# Editing a minibinder against a bacterial helix-turn-helix domain-containing protein

A tyrosine marks one end of the binding site on our target, a bacterial helix-turn-helix domain-containing protein. From its ring, a largely nonpolar strip runs back along a helix toward a cluster of leucines. All structures and binding effects here are model predictions, not experimental findings.

Target sequence: MVNKKYITIPELAKLLGVSRIAIYKRVKKGQIPATKIGRTYVITDQTITDILGKELTRTGKERIDAAVRKTVQEYGEVLKQLAKG

Starting minibinder, 83 residues: SEMEEMGKFILSAVETLIALLEDEDKKGVVPEKIVKRVEALLERYFMMLSFLPLSKKLKRRIERRKRKAKRMIRKVRKKLAAQ

This is the structural model for those sequences.
Amino acid sequence: MVNKKYITIPELAKLLGVSRIAIYKRVKKGQIPATKIGRTYVITDQTITDILGKELTRTGKERIDAAVRKTVQEYGEVLKQLAKG
Amino acid sequence: SEMEEMGKFILSAVETLIALLEDEDKKGVVPEKIVKRVEALLERYFMMLSFLPLSKKLKRRIERRKRKAKRMIRKVRKKLAAQ
Repeated sequence: MVNKKYITIPELAKLLGVSRIAIYKRVKKGQIPATKIGRTYVITDQTITDILGKELTRTGKERIDAAVRKTVQEYGEVLKQLAKG
Repeated sequence: SEMEEMGKFILSAVETLIALLEDEDKKGVVPEKIVKRVEALLERYFMMLSFLPLSKKLKRRIERRKRKAKRMIRKVRKKLAAQ
């Protein structure tokens, strides 16, 4: 099981559904442990697991539910128009 | 476990998004904006699942849903391209 132990800030931003800038700010504030290798910040898989545990326990379920609901609601508006006509 | 239940929760969100595509595909062409949004969310949720310490049973369920999601995305995009 020696595989990817690090991800980059763009990859983490994609994972959490936030901007790269938001992740950079959290790293700079020390809110996300990251190691700078050359010009790139990398985040370990253990840190990712820890972040997911915190995010998914506190507000993460609500954020996932909200993202799904928003998608259904946006498309539901299209459904309402189609149903009318 | 707590992680196993979290995995089931995320997988439920995946299933809802797949069902949205299935239902809308039956009614017509799914708009590209919606297809892109569902693709982005599915990619994110499968990535989250790959970092969680989950049982082999749940991992197999996730793989089945991943294959179904790929098939559904291909189907809706093919119909969209044929417009």

That tyrosine is target Tyr75, and the binder meets the site mainly with helices 1 and 2. Each mutant is made from, and compared with, the current lead, meaning the best design so far. Edits always refer to binder positions.

## p.Phe51Tyr

Binder Phe51, on helix 2, rests against target Asp45 and Ile48 and makes a backbone hydrogen bond with Thr49. With p.Phe51Tyr, the binder is predicted to hold the target about as strongly, so the starting design stays. Tyrosine keeps these contacts and adds target Leu15, while binder Pro53 meets target Thr49. The hydroxyl seems merely tolerated.

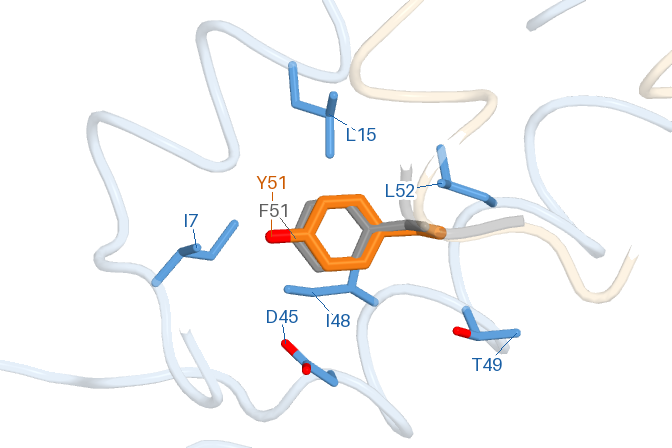
p.Phe51Tyr, with the old side chain gray, the new one orange, and target residues including Leu15, Asp45 and Ile48 blue. Only one of the repeated predictions is pictured each time, with dashes for its possible hydrogen bonds; the text counts only contacts that most of the models share.

## p.Ala13Phe

Binder Ala13, on helix 1, only grazes target Ile64 and Val68. Predicted affinity for p.Ala13Phe is compromised. No reliable bound arrangement emerges, but a rigid ring may be too large for this gap.

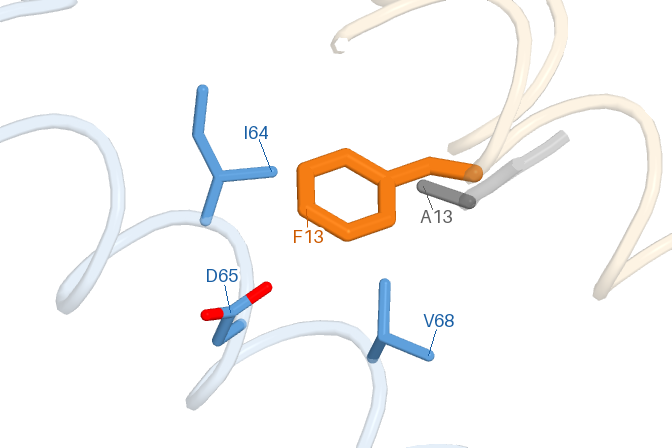
p.Ala13Phe beside target Ile64, Asp65 and Val68.

## p.Leu20Ile

Binder Leu20, on helix 1, leans on target Tyr75. The p.Leu20Ile mutant is expected to bind worse. Its placement is uncertain; branching next to the backbone may suit this helical position less well.

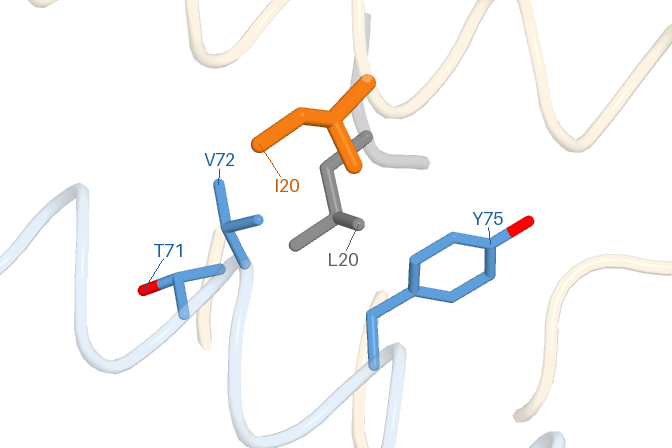
p.Leu20Ile beside target Thr71, Val72 and Tyr75.

## p.Arg44Gln

Binder Arg44, on helix 2, lies against target Leu15. When p.Arg44Gln is modeled, the complex is stabilized, and this mutant becomes the current lead. Glutamine still touches target Leu15 and now hydrogen-bonds to its backbone. That bond may explain the gain, as may removing a positive charge near target Lys14. Elsewhere, binder Leu20 and Met48 reach target Thr71 and Ile64 respectively, while binder Pro31 leaves target Tyr75.

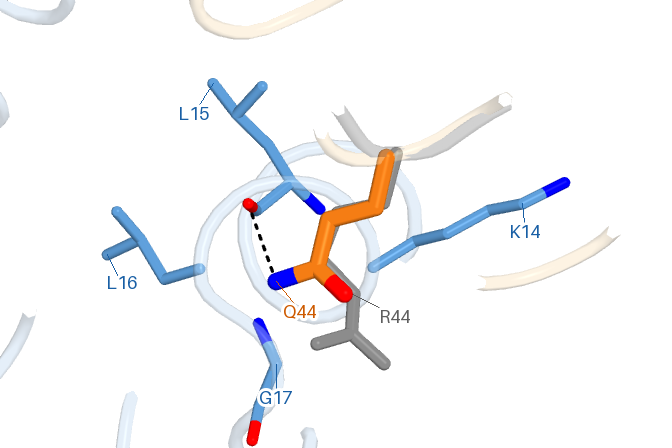
p.Arg44Gln beside target Lys14, Leu15, Leu16 and Gly17.

## p.Tyr45Leu

Binder Tyr45, on helix 2, covers target Ile64. Engineered into the current lead, p.Tyr45Leu greatly loosens predicted binding. The mutant cannot be placed with confidence. Leucine is hydrophobic too, so the ring's reach or broad face probably matters.

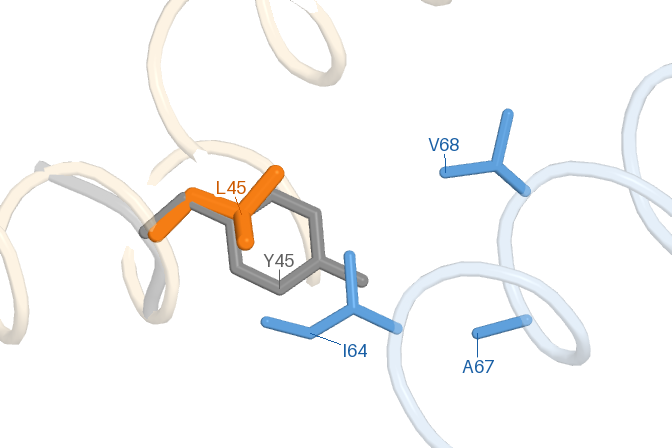
p.Tyr45Leu laid onto the earlier design's pose, beside target Ile64, Ala67 and Val68.

## p.Met48Ile

Binder Met48, on helix 2, sits among target Leu15, Leu56 and Ile64. The computed binding call for p.Met48Ile is a loss. Isoleucine keeps target Leu15 but trades the other two for target Leu52. A shorter, branched chain apparently cannot span this patch.

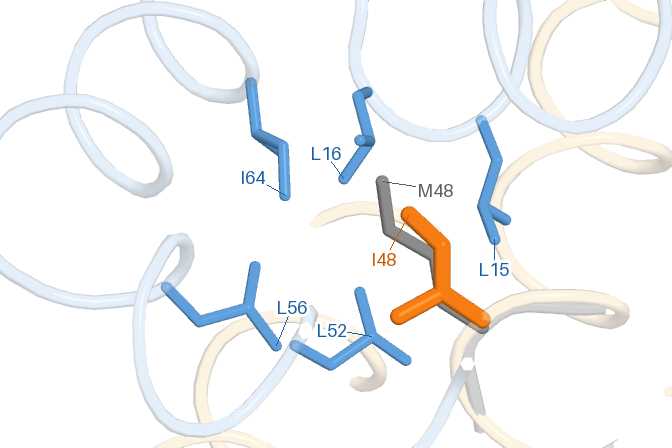
p.Met48Ile among target Leu15, Leu52, Leu56 and Ile64.

## p.Met48Phe

Now an aromatic ring replaces binder Met48 between target Leu15, Leu56 and Ile64. Edited by p.Met48Phe, the binder is predicted to bind far less strongly. There is no trustworthy pose to inspect, but a ring plausibly crowds a space that flexible methionine can thread.

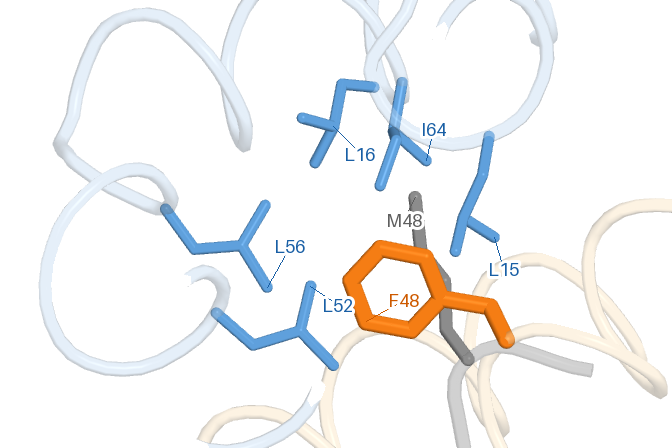
p.Met48Phe among target Leu15, Leu52, Leu56 and Ile64.

## p.Phe9Tyr

Binder Phe9, on helix 1, lies across target Lys61, Ile64 and Asp65. Modeled affinity for p.Phe9Tyr is reduced. Tyrosine hydrogen-bonds to target Asp65 but no longer touches Ile64, and binder Leu20 loses target Thr71, Val72 and Tyr75. The new bond, which must compete with water, seemingly cannot repay the lost packing.

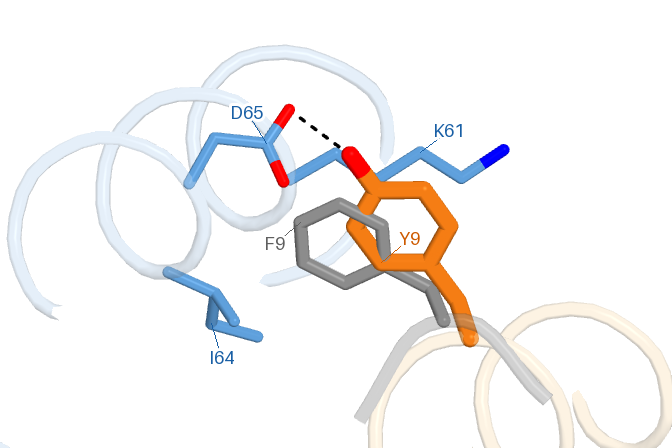
p.Phe9Tyr beside target Lys61, Ile64 and Asp65.

## p.Arg37Asp

Binder Arg37, on helix 2, touches target Thr71 and forms a salt bridge with Glu74, although the target's positive Lys70 is close. The p.Arg37Asp mutant is expected to bind worse. Aspartate loses both contacts and puts a negative charge near target Glu74, probably turning attraction into repulsion.

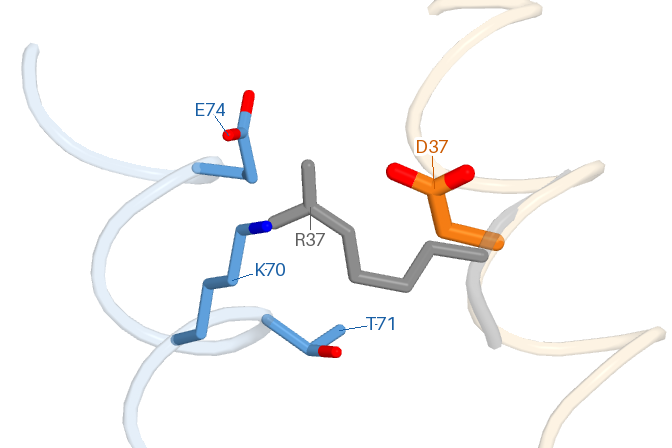
p.Arg37Asp facing target Lys70, Thr71 and Glu74.

## p.Phe51Ile

In the current lead, binder Phe51 nestles against target Leu15, Asp45, Ile48 and Leu52. When p.Phe51Ile is modeled, the complex is strongly destabilized, and its geometry is uncertain. Since tyrosine is tolerated here, this patch appears to need a broad aromatic ring.

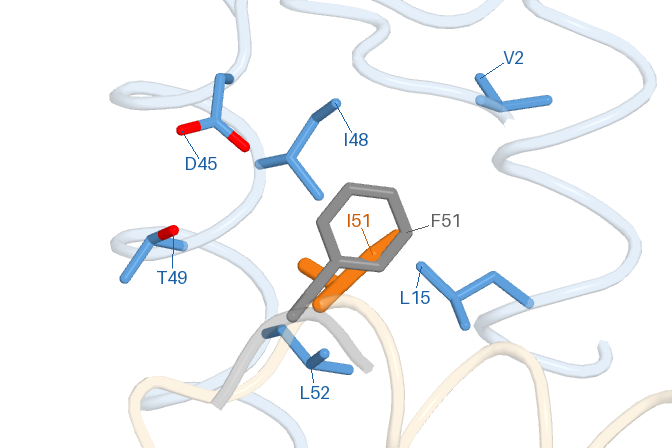
p.Phe51Ile beside target Leu15, Asp45, Ile48 and Leu52.

## p.Met48Leu

Leucine is close in size to binder Met48, which bridges target Leu15, Leu56 and Ile64. Built into the current lead, p.Met48Leu sharply loosens predicted binding. Like isoleucine, leucine touches only target Leu15 and Leu52, again suggesting too little reach. Binder Met3 also leaves target Gly53, but the contacts do not clearly explain the larger penalty.

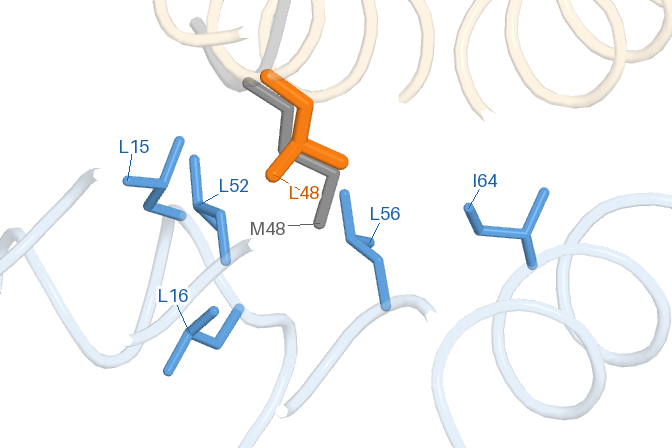
p.Met48Leu among target Leu15, Leu52, Leu56 and Ile64.

## p.Leu41Pro

Binder Leu41, within helix 2, rests on target Ala67. The computed call for p.Leu41Pro is a large loss, with no dependable pose. Proline lacks the backbone hydrogen that a helix needs, so it likely distorts the segment carrying binder Gln44, Tyr45 and Met48.

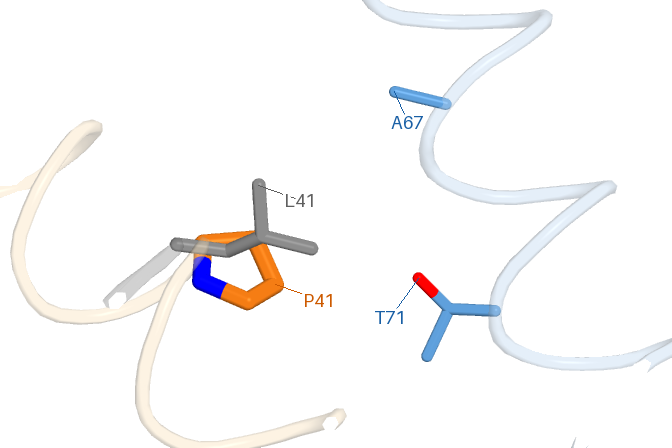
p.Leu41Pro beside target Ala67 and Thr71.

## p.Arg37Val

Here a small neutral residue replaces binder Arg37, the partner of target Thr71 and Glu74. With p.Arg37Val, the binder is predicted to bind less strongly. Valine touches target Thr71 but cannot form the salt bridge, and binder Leu20 and Met48 lose some packing, as they do with aspartate. Both mutants suggest that arginine's length or charge is useful.

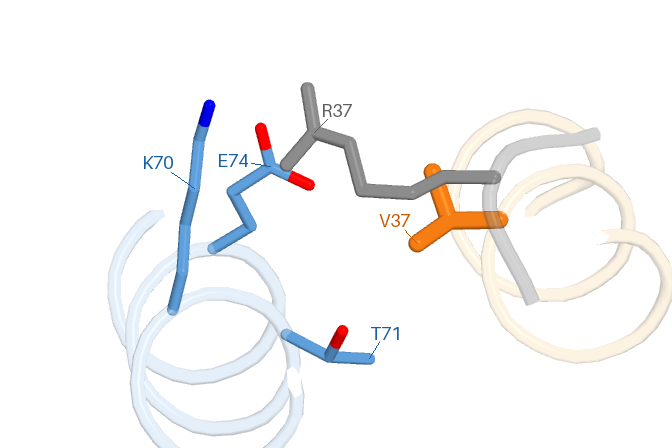
p.Arg37Val facing target Lys70, Thr71 and Glu74.

## p.Phe9Arg

This edit puts a positive charge where binder Phe9 meets target Lys61, Ile64 and Asp65. Predicted affinity for p.Phe9Arg is severely compromised, and the bound arrangement is unresolved. Arginine could in principle pair with target Asp65, but it probably covers Ile64 poorly and may repel Lys61.

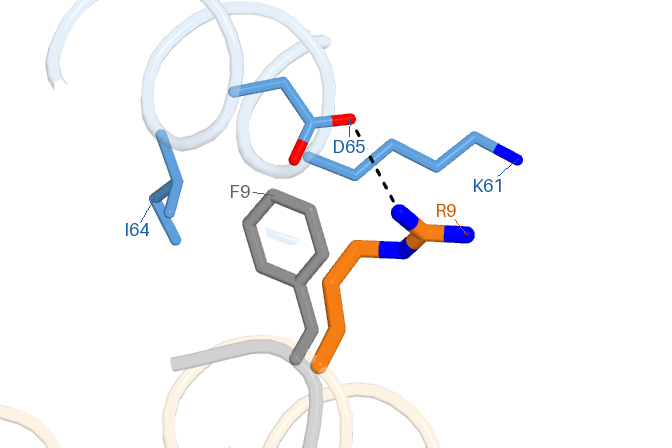
p.Phe9Arg beside target Lys61, Ile64 and Asp65.

## p.Glu24Met

Binder Glu24, late in helix 1, meets target Tyr75 through packing and a backbone hydrogen bond. The p.Glu24Met mutant is expected to bind better and becomes the current lead, retaining p.Arg44Gln. Methionine keeps the packing without the bond. Binder Met6, Val29 and Pro31 also gain contacts with target Lys61, Leu79 and Tyr75 respectively. A nonpolar chain likely suits the ring's surroundings better than a carboxylate, which is costly to strip of water.

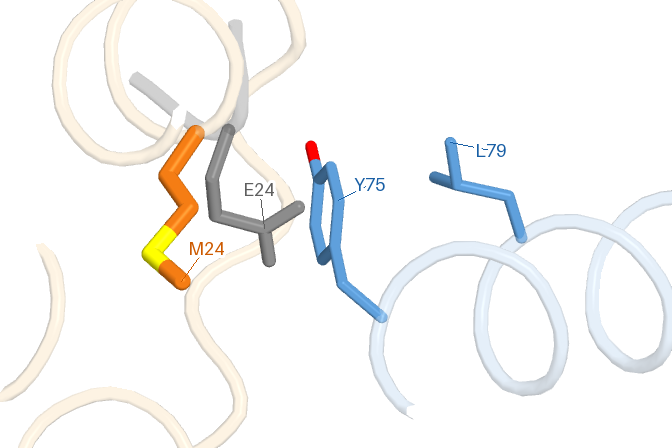
p.Glu24Met beside target Tyr75 and Leu79.

## p.Met6His

Binder Met6, early in helix 1, touches target Leu56 and Lys61. When p.Met6His is modeled, the complex is stabilized, and the edit joins the current lead. Histidine keeps both contacts and hydrogen-bonds to target Thr57 and Lys61. Binder Glu2 also bonds to target Thr57, while binder Ile10 and Met48 reach target Leu56 and Leu52 respectively. Unlike p.Phe9Tyr, this edit adds polar bonds while keeping its own packing, which may be why it helps.

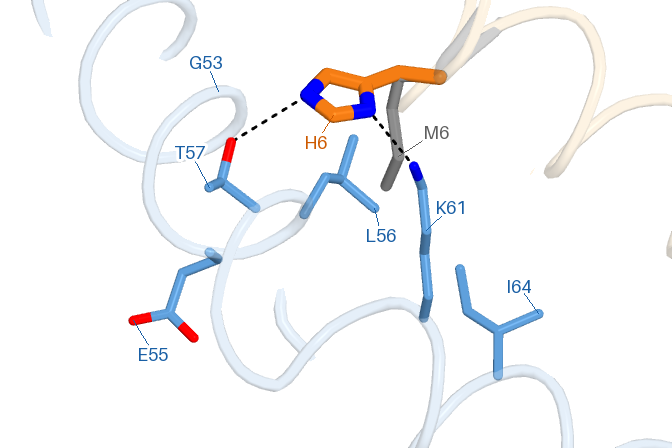
p.Met6His beside target Leu56, Thr57 and Lys61.

## p.Ala13Ile

Binder Ala13 sits just within reach of target Ile64 and Val68. Engineered into the current lead, p.Ala13Ile roughly preserves predicted binding and is not carried forward. Isoleucine now packs against both, but binder Glu2, Leu20 and Leu41 each lose a contact. The gains and losses may cancel.

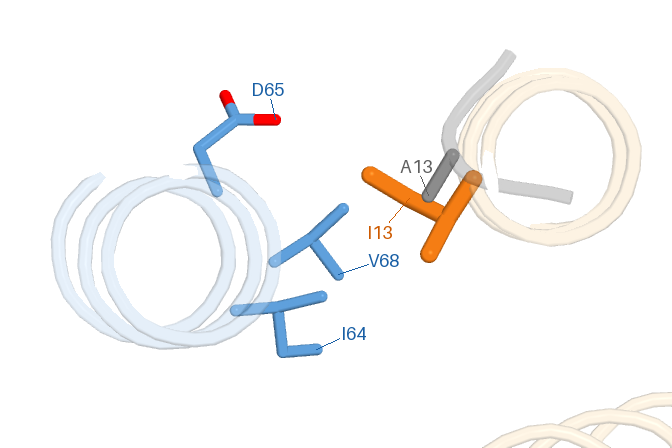
p.Ala13Ile beside target Ile64, Asp65 and Val68.

## p.Leu20Arg

Binder Leu20 now touches target Thr71, Val72 and Tyr75. The computed binding call for p.Leu20Arg is essentially no change, so the current lead stands. Arginine keeps target Val72 and Tyr75, while binder Leu17 picks up target Thr71. Arginine's unbranched stem can apparently stand in for leucine where isoleucine cannot.

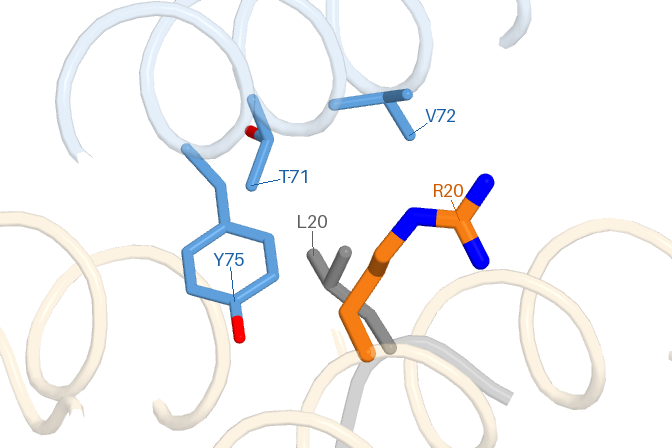
p.Leu20Arg beside target Thr71, Val72 and Tyr75.

## p.Met48Gln

In the current lead, binder Met48 contacts target Leu15, Leu52 and Ile64. With p.Met48Gln, the binder is predicted to bind less strongly. Glutamine keeps both leucines and hydrogen-bonds to the backbone of target Leu15, but loses Ile64. Binder Glu2 and His6 each lose a hydrogen bond too. The amide that suits position 44 is probably too polar for this hydrophobic patch.

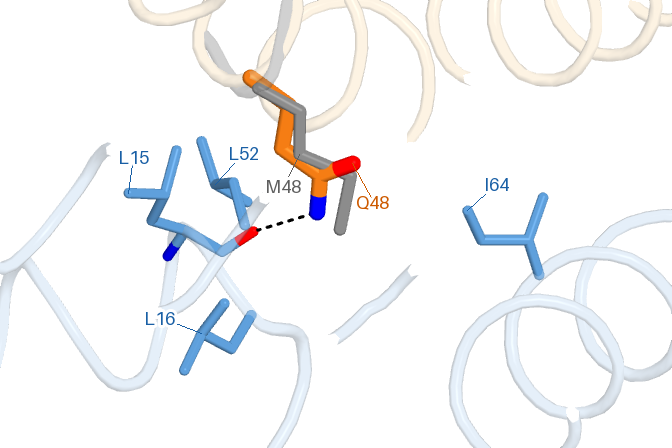
p.Met48Gln among target Leu15, Leu16, Leu52 and Ile64.

## The resulting design

The best design overall is p.Met6His/p.Glu24Met/p.Arg44Gln. It is predicted to bind far better than the start, and its interface is modeled with confidence.

Final sequence: SEMEEHGKFILSAVETLIALLEDMDKKGVVPEKIVKRVEALLEQYFMMLSFLPLSKKLKRRIERRKRKAKRMIRKVRKKLAAQ

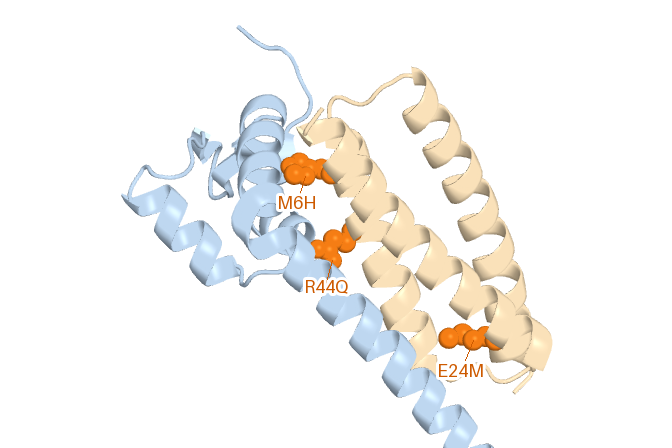
The final complex, with the target pale blue, the binder pale orange and the side chains of p.Met6His/p.Glu24Met/p.Arg44Gln as orange spheres.

## What this target wants from a binder

The predictions favor a closely fitted hydrophobic center around target Leu15 and Ile64, carried by binder positions 9, 45, 48 and 51. They prefer phenylalanine at 9, tyrosine at 45, flexible methionine at 48, and either phenylalanine or tyrosine at 51.

Around that center, they favor side chains that both pack and hydrogen-bond: binder His6 against target Thr57 and Lys61, and binder Gln44 against target Leu15. Arginine is preferred at binder position 37, although in the final model it engages target Thr71 without the Glu74 salt bridge. Beside target Tyr75, binder position 24 favors methionine over glutamate, and position 20 accepts leucine or arginine. Position 13 accepts alanine or isoleucine.

The predictions argue against a bulky ring at 13, isoleucine at 20, short side chains at 37, proline within helix 2, and branched, aromatic or polar replacements at 48. Above all, they disfavor removing the central aromatic rings or gaining a hydrogen bond at the price of packing against target Ile64.